# Designing a nanobody against a succinate dehydrogenase/fumarate reductase N-terminal domain-containing protein

The nanobody covers a surface of strands, bordered by loops and part of a helix, on the succinate dehydrogenase/fumarate reductase N-terminal domain-containing protein of a Deltaproteobacteria bacterium. None of these binders has been made or assayed; structures and outcomes alike are computed.

Target sequence: MFMIVEVFRYDPDAGKEPYYERYTVHVPALPITVKELLETIAKNYDPSISFFQHSCCNHATCKRCYVKVGGKAVLACNTLVESKDQIRIDPVSHDNVVKDLVVKDL

Starting nanobody: QVQLQESGGGLVQAGGSLRLSCAAAGRTSSIDVMGWFRQAPGKEREFVGTMNLRRDRIYYADSVKGRFIISRDNAKNTVYLQMNSLKPEDTAVYYCAAVIVYGRTLRITEYWGQGTQVTVSS

This is the structural model for those sequences.
């Protein structure tokens, strides 16, 4: 099934304004985790997206996979996408962006 | 409504080439994405590659990058999959898909072909 995912894109080193990239993504089935959705986008659509794909921590103190989905802060490795409705993925803080979904020191 | 017809499948020796075609009929001017998928016996349907017709962007699965090429006819009614350096692992039924995105609501409708068999022998 296909779904639309919008991902925040920003590279402070490039001197450009932030924007949202829209992907029309095929997923084999729902539900999937937000992390799995980002991995699919990076693998099959756009490998230039920066996010914490190595950070699969379920500890309450670890925020490596912390993102906003529809404005709500969630742990990407532990949050399910349950419908094919369009979603928007943001960094957890727009003020501390290193690149795209990667933020410094939470 | 969109109807998709795949053709060009067949039997080929390893290292060989095949070209698949996907002819679209119906409301073809509304299509935003066309793509290729495959399903081998006993496996899930697998992403092969897609073309975003609005942005002329083409995306490939890692397993086919450098070997498979997606292209389209200038008339925008047909999408092709050129398969080079074929391996036995490429043996599958190959499906064409088309996606319409309704811009105001971002609602999606997807259409699928019936599939065409590709068999790569050693």

Numbering runs sequentially along each chain and follows no antibody scheme. All mutations are in the binder, whose three binding loops are CDR1, CDR2 and CDR3.

Initially, CDR3 covers target Phe2 and Ile4, CDR1 meets target Thr24, and CDR2 reaches target Glu21 and Tyr45.

## 1. S29D

Ser29 in CDR1 has no lasting contact with the target. What does a negative charge do here?

Result: The modelled interface is essentially unchanged, and the starting design stays. Asp29 finds no partner either. Elsewhere, binder Glu110 gains a salt bridge to target Lys84, while binder Arg55 approaches the like-charged target Arg22.

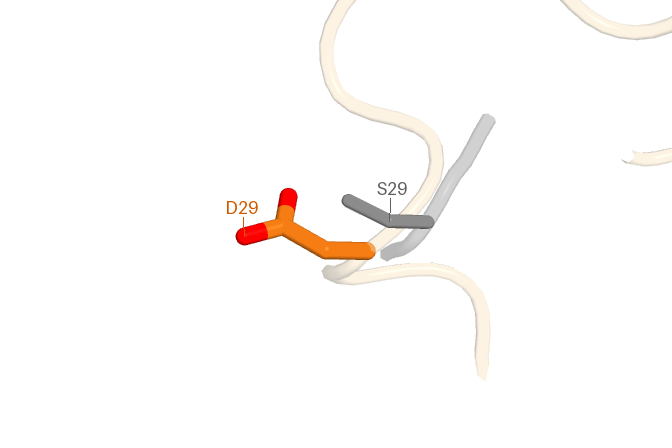
S29D, with the old side chain gray and the new one orange; target residues, otherwise blue, are too distant to draw. The close-ups each come from a single predicted structure, whose polar contacts are dashed; only those that persist from model to model count as bonds in the text.

## 2. N52D, R55Q, G103R and L106E

In CDR2, Asn52 has no steady partner and Arg55 forms a salt bridge with target Glu21. In CDR3, Gly103 is unengaged and Leu106 lies against target Ile4, Arg22 and Gln86. How does this rearrangement of charge fare?

Result: The modelled interface improves, making this the best design so far. Asp52 grazes target Thr24, Gln55 brushes target Arg22, Glu106 rests on target Gln86, and Arg103 sits near the like charge of target Arg22. Binder Arg57 takes over the bridge to target Glu21, which may help, though no single mutation can be credited.

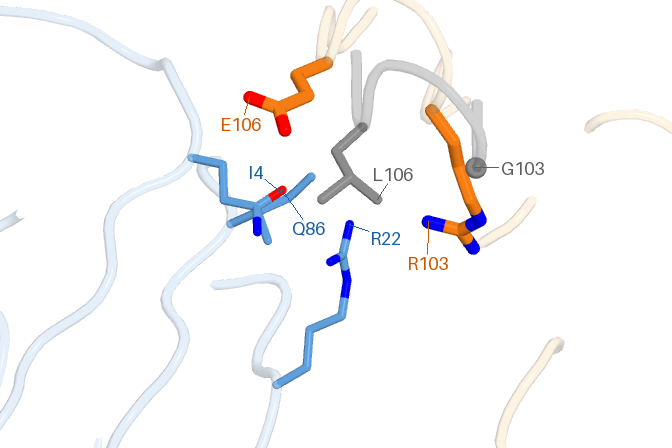
L106E and G103R with target Ile4, Arg22 and Gln86.

## 3. R57Y

Arg57 in CDR2 now pairs with target Glu21. What follows when tyrosine replaces it?

Result: The modelled interface deteriorates, so Arg57 stays. Tyr57 makes no consistent contact, and the likely cost is the salt bridge, which a neutral ring cannot form.

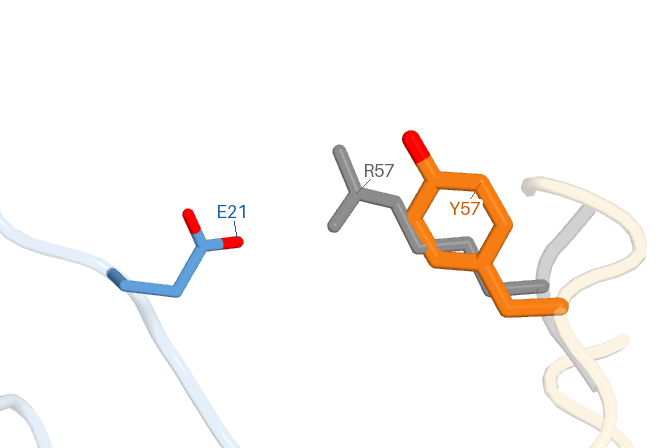
R57Y with target Glu21.

## 4. V99D

Val99 in CDR3 sits against target Phe2. How does aspartate do in its place?

Result: The modelled interface deteriorates sharply, and Val99 is retained. No reliable binding pose emerges, plausibly because burying a charge beside an aromatic ring strips away its water without compensation.

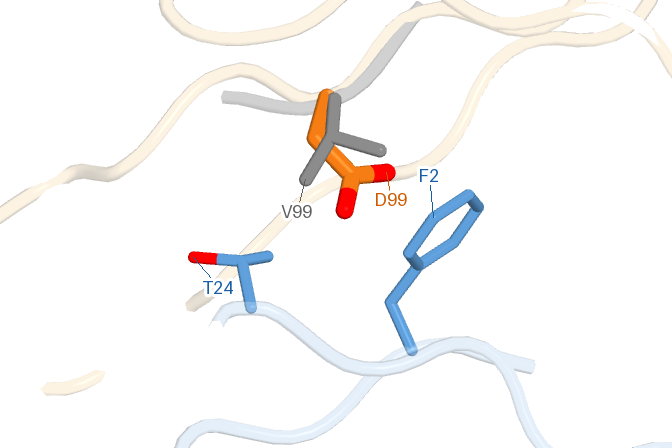
V99D, overlaid on the earlier design's pose, with target Phe2 and Thr24.

## 5. R57D, Y59F, V99S and R103L

In CDR2, Arg57 bridges to target Glu21 and Tyr59 leans on target Tyr45. In CDR3, Val99 touches target Phe2 and Arg103 lies near target Arg22. What happens when all four change?

Result: A large deterioration leaves the modelled interface without a dependable pose, and nothing is kept. Asp57 might repel target Glu21 and Ser99 might lose nonpolar contact, but this variant cannot separate the causes.

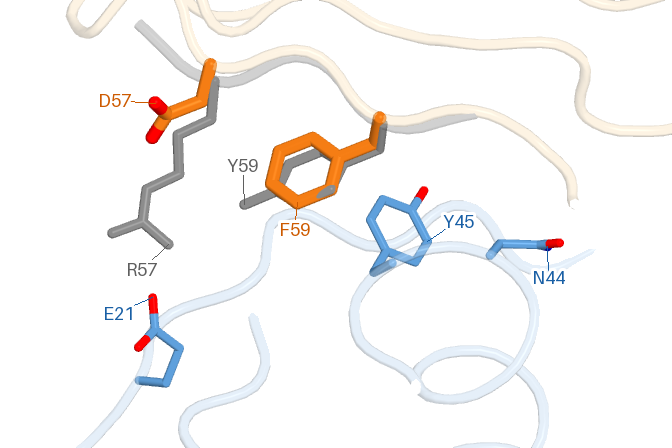
Y59F and R57D, overlaid on the earlier design's pose, with target Glu21, Asn44 and Tyr45.

## 6. Y102D

Tyr102 in CDR3 has no steady partner on the target. Does switching to aspartate matter?

Result: The modelled interface improves, and Y102D is carried forward. Asp102 is also unengaged, but binder Glu106 gains a salt bridge to target Arg22 and a hydrogen bond to target Gln86, and binder Arg103 no longer crowds that arginine. The benefit seems indirect, perhaps through the loop's shape or charge.

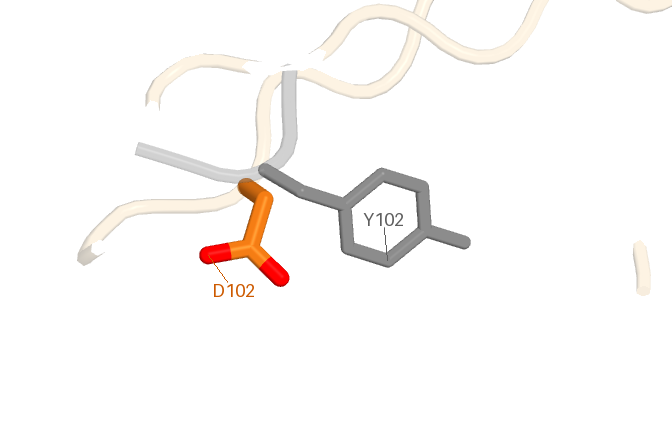
Y102D, with no target residue near enough to draw.

## 7. V99S

Serine is small, polar and uncharged. How does it compare with binder Val99 against target Phe2?

Result: The modelled interface deteriorates greatly, with no trustworthy pose, so valine remains. Charge alone therefore cannot explain this position's sensitivity; nonpolar packing probably matters.

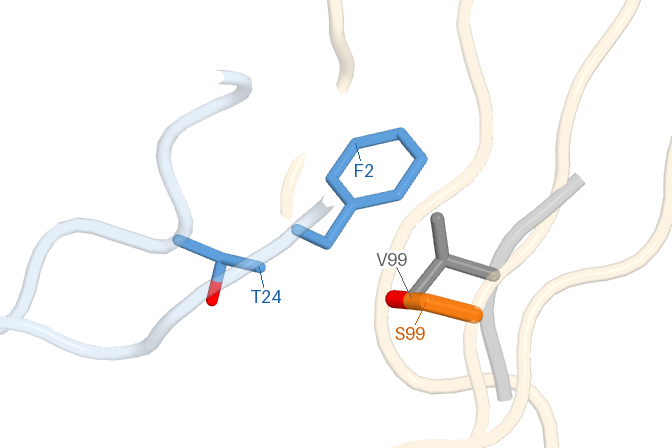
V99S with target Phe2 and Thr24.

## 8. D52S, Q55W, V99Y and E106I

In CDR2, Asp52 and Gln55 lightly touch target Thr24 and Arg22, respectively. In CDR3, Val99 meets target Phe2, and Glu106 bonds with target Arg22 and Gln86. What does this bulkier, less charged set do?

Result: The modelled interface deteriorates severely, and the variant is dropped. Tyr99 may be too large, and Ile106 cannot make glutamate's polar bonds, but without a credible pose both explanations are tentative.

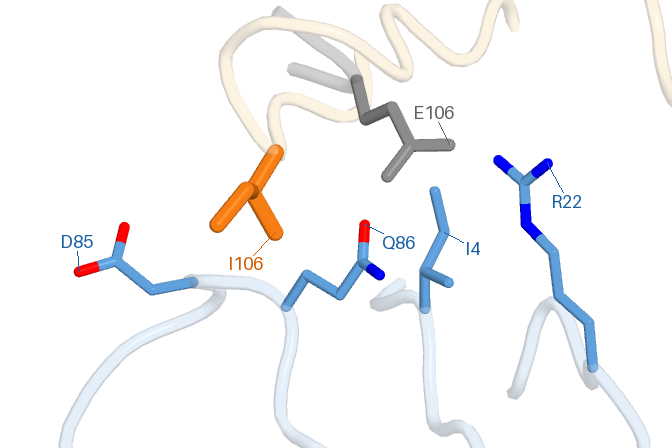
E106I, overlaid on the earlier design's pose, with target Ile4, Arg22, Asp85 and Gln86.

## 9. T50I, Y59R, V101S and I108V

In CDR2, Thr50 skims target Phe2 and Tyr45, and Tyr59 rests on the latter. In CDR3, Val101 touches target Ile4, while Ile108 spans target Phe2, Met3 and Ile4. What is the net effect of mutating them?

Result: The modelled interface deteriorates, and none is adopted. Ile50 and Arg59 contact target Tyr45, Arg59 bridges to target Glu21, Ser101 hydrogen-bonds to target Arg22, and Val99 reaches target Thr24. However, Val108 misses target Met3, Glu106 loses both polar bonds, and Arg103 again nears target Arg22. These costs, with the lost packing at binder position 101, apparently outweigh the gains.

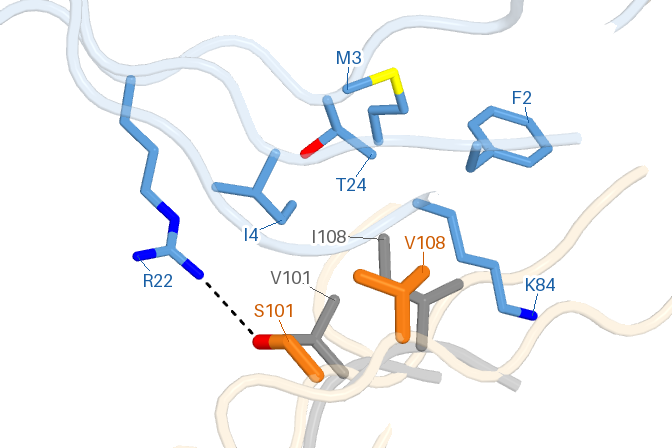
I108V and V101S with target Phe2, Met3, Ile4 and Arg22.

## 10. V33I, Y59L, I108P and E110T

Val33 in CDR1 touches target Thr24, Tyr59 meets target Tyr45, and Ile108 covers target Phe2 through Ile4. Glu110 in CDR3 lies against target Met1 and Phe2, hydrogen-bonds to the latter's backbone and bridges to target Lys84. How do the replacements fare?

Result: The modelled interface deteriorates steeply, with no settled pose, and all four are discarded. Proline may distort CDR3 and threonine cannot form the salt bridge, though neither effect is isolated.

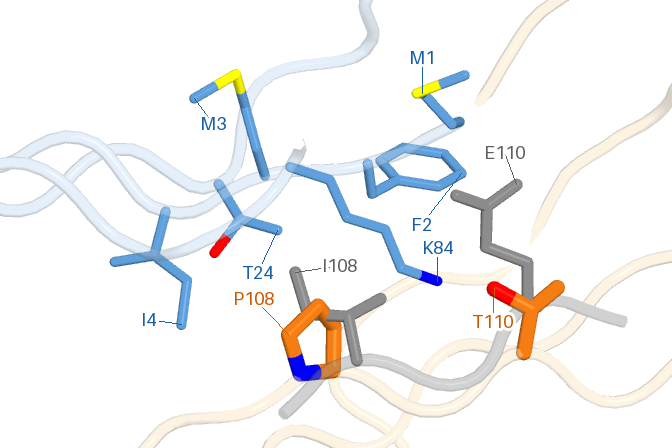
I108P and E110T with target Met1, Phe2, Met3, Ile4 and Lys84.

## 11. V99D, V101F, I108Y and E110V

Together, binder Val99, Val101, Ile108 and Glu110 cover the target strand from Met1 to Ile4. What comes of rebuilding this face of CDR3?

Result: The modelled interface deteriorates heavily, and the variant, which cannot be placed reliably, is set aside. V99D alone does comparable damage, so little can be inferred about the others.

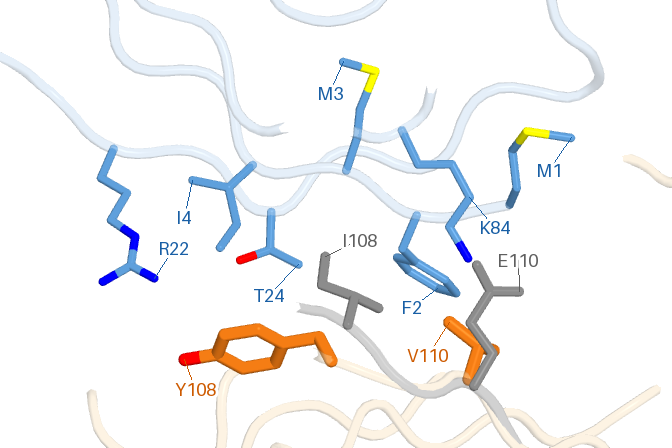
I108Y and E110V, overlaid on the earlier design's pose, with target Met1, Phe2, Met3, Ile4 and Lys84.

## 12. D52S and I108V

Binder Asp52 just reaches target Thr24, and binder Ile108 contacts target Phe2, Met3 and Ile4. What do two smaller side chains bring?

Result: The modelled interface deteriorates, and neither is kept. Ser52 has no steady contact, and Val108 retains only target Phe2 and Ile4. Either lost contact, or the missing charge, could be responsible.

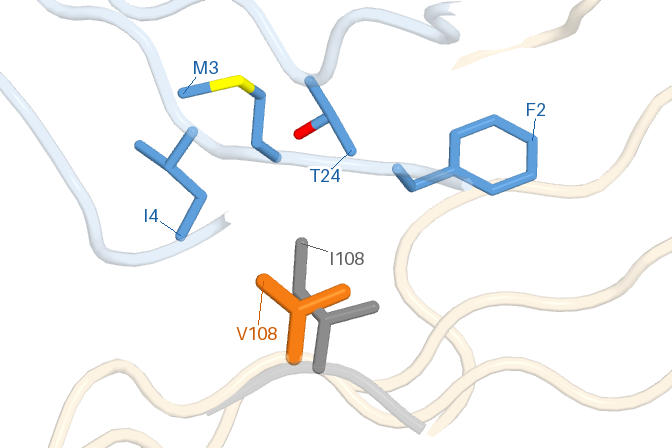
I108V with target Phe2, Met3, Ile4 and Thr24.

## 13. L53I and I108V

Leu53 in CDR2 has no regular target contact, while Ile108 still spans target Phe2 through Ile4. How does this pairing fare?

Result: The modelled interface improves, and both mutations join the best design so far. Ile53 remains unengaged; Val108 touches target Phe2 and Ile4 and adds a backbone hydrogen bond to target Lys84. That bond may help, but I108V also appears in poorer variants, so neither mutation earns sole credit.

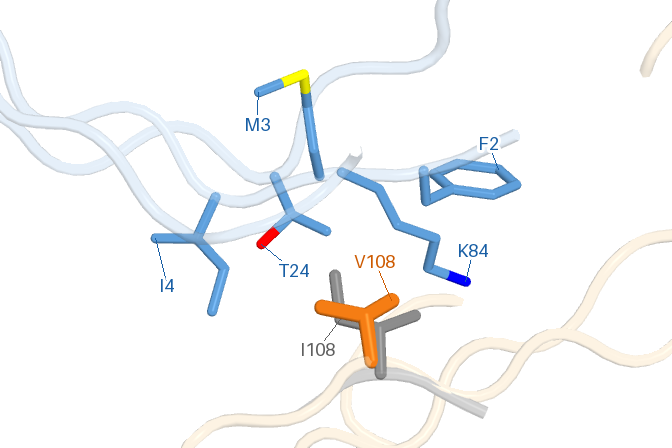
I108V with target Phe2, Met3, Ile4, Thr24 and Lys84.

## 14. V101I and T109S

In CDR3, Val101 rests on target Ile4 and Thr109 has no steady partner. What do these conservative mutations do?

Result: The modelled interface holds about level, and the best design so far stands. Ile101 still meets target Ile4 and Ser109 stays free, suggesting room for an extra carbon without clear benefit.

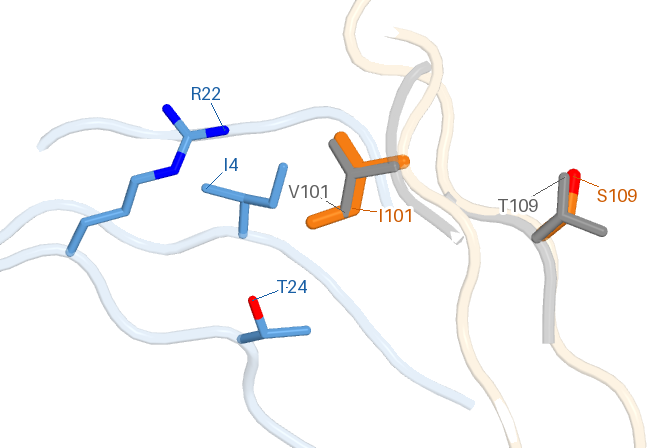
V101I and T109S with target Ile4, Arg22 and Thr24.

## 15. V99D

Binder Val99 still contacts target Phe2. How does aspartate fare with Y102D, L53I and I108V now present?

Result: Again the modelled interface deteriorates sharply, with no convincing pose, and valine stays. The intervening mutations apparently leave the need for nonpolar contact intact.

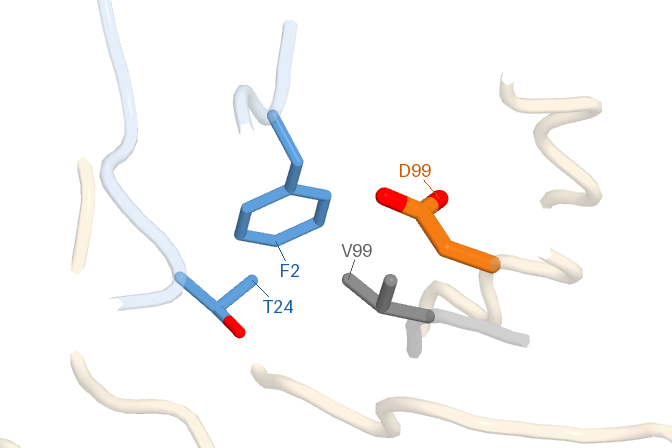
V99D with target Phe2 and Thr24.

## 16. T50L, R57Y, Y59N and E110Y

Binder Thr50 grazes target Tyr45, Tyr59 lies against that same ring, and Arg57 pairs with target Glu21. Binder Glu110 engages target Met1, Phe2 and Lys84. What follows from replacing all four?

Result: The modelled interface deteriorates greatly, and the variant is not retained. There is no reliable pose to inspect, but removing two salt bridges is a plausible contributor.

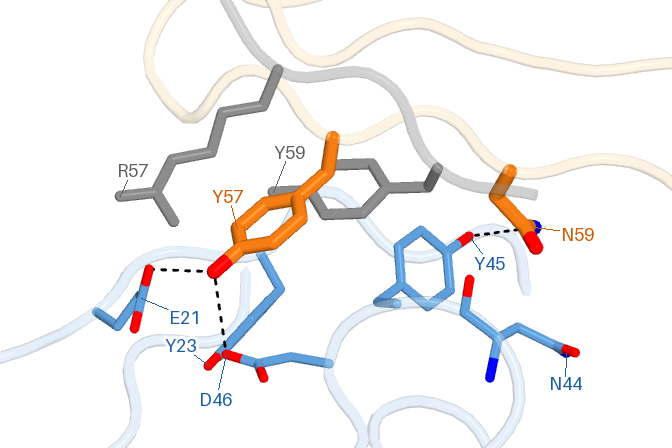
R57Y and Y59N with target Glu21, Tyr23, Asn44, Tyr45 and Asp46.

## What this target wants from a binder

Variant 13 is the overall best, carrying N52D, L53I, R55Q, Y102D, G103R, L106E and I108V. Its modelled interface improves greatly on the starting one and is predicted with moderate confidence.

Final sequence: QVQLQESGGGLVQAGGSLRLSCAAAGRTSSIDVMGWFRQAPGKEREFVGTMDIRQDRIYYADSVKGRFIISRDNAKNTVYLQMNSLKPEDTAVYYCAAVIVDRRTERVTEYWGQGTQVTVSS

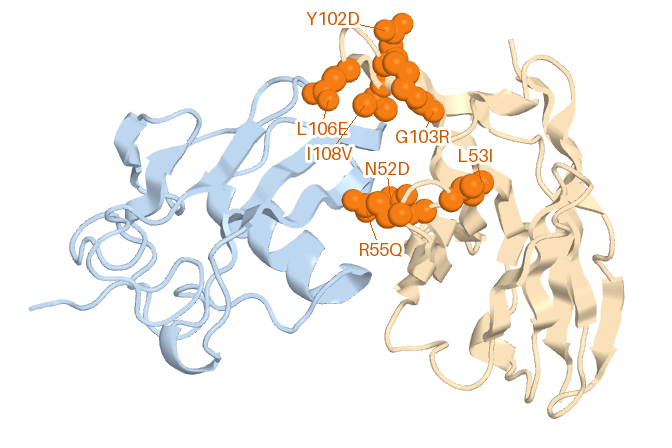
The final complex, with the target pale blue, the binder pale orange and side chains that differ from the start as orange spheres.

The predictions favor a nonpolar core around target Phe2 and Ile4, supplied by binder Ala97, Val99, Val101 and Val108. Valine at 99 has the clearest support, while 101 also appears to accept isoleucine. Binder Val33 covers target Thr24, and binder Tyr59 meets target Tyr45. The framework aromatics, never varied, complete the cover: Phe37 and Trp112 on target Phe2 and His26, and Phe47 on target Asn44 and Tyr45.

Around this core, the predictions favor complementary charges: binder Arg57 for target Glu21, Glu106 for target Arg22, and Glu110 for target Lys84, although only Arg57 is tested alone. Aspartate at binder position 102 appears to help indirectly. The models argue against polar side chains at 99, against losing the charge at 57 and, less certainly, against combinations that disrupt the polar bonds of binder Glu106 or Glu110.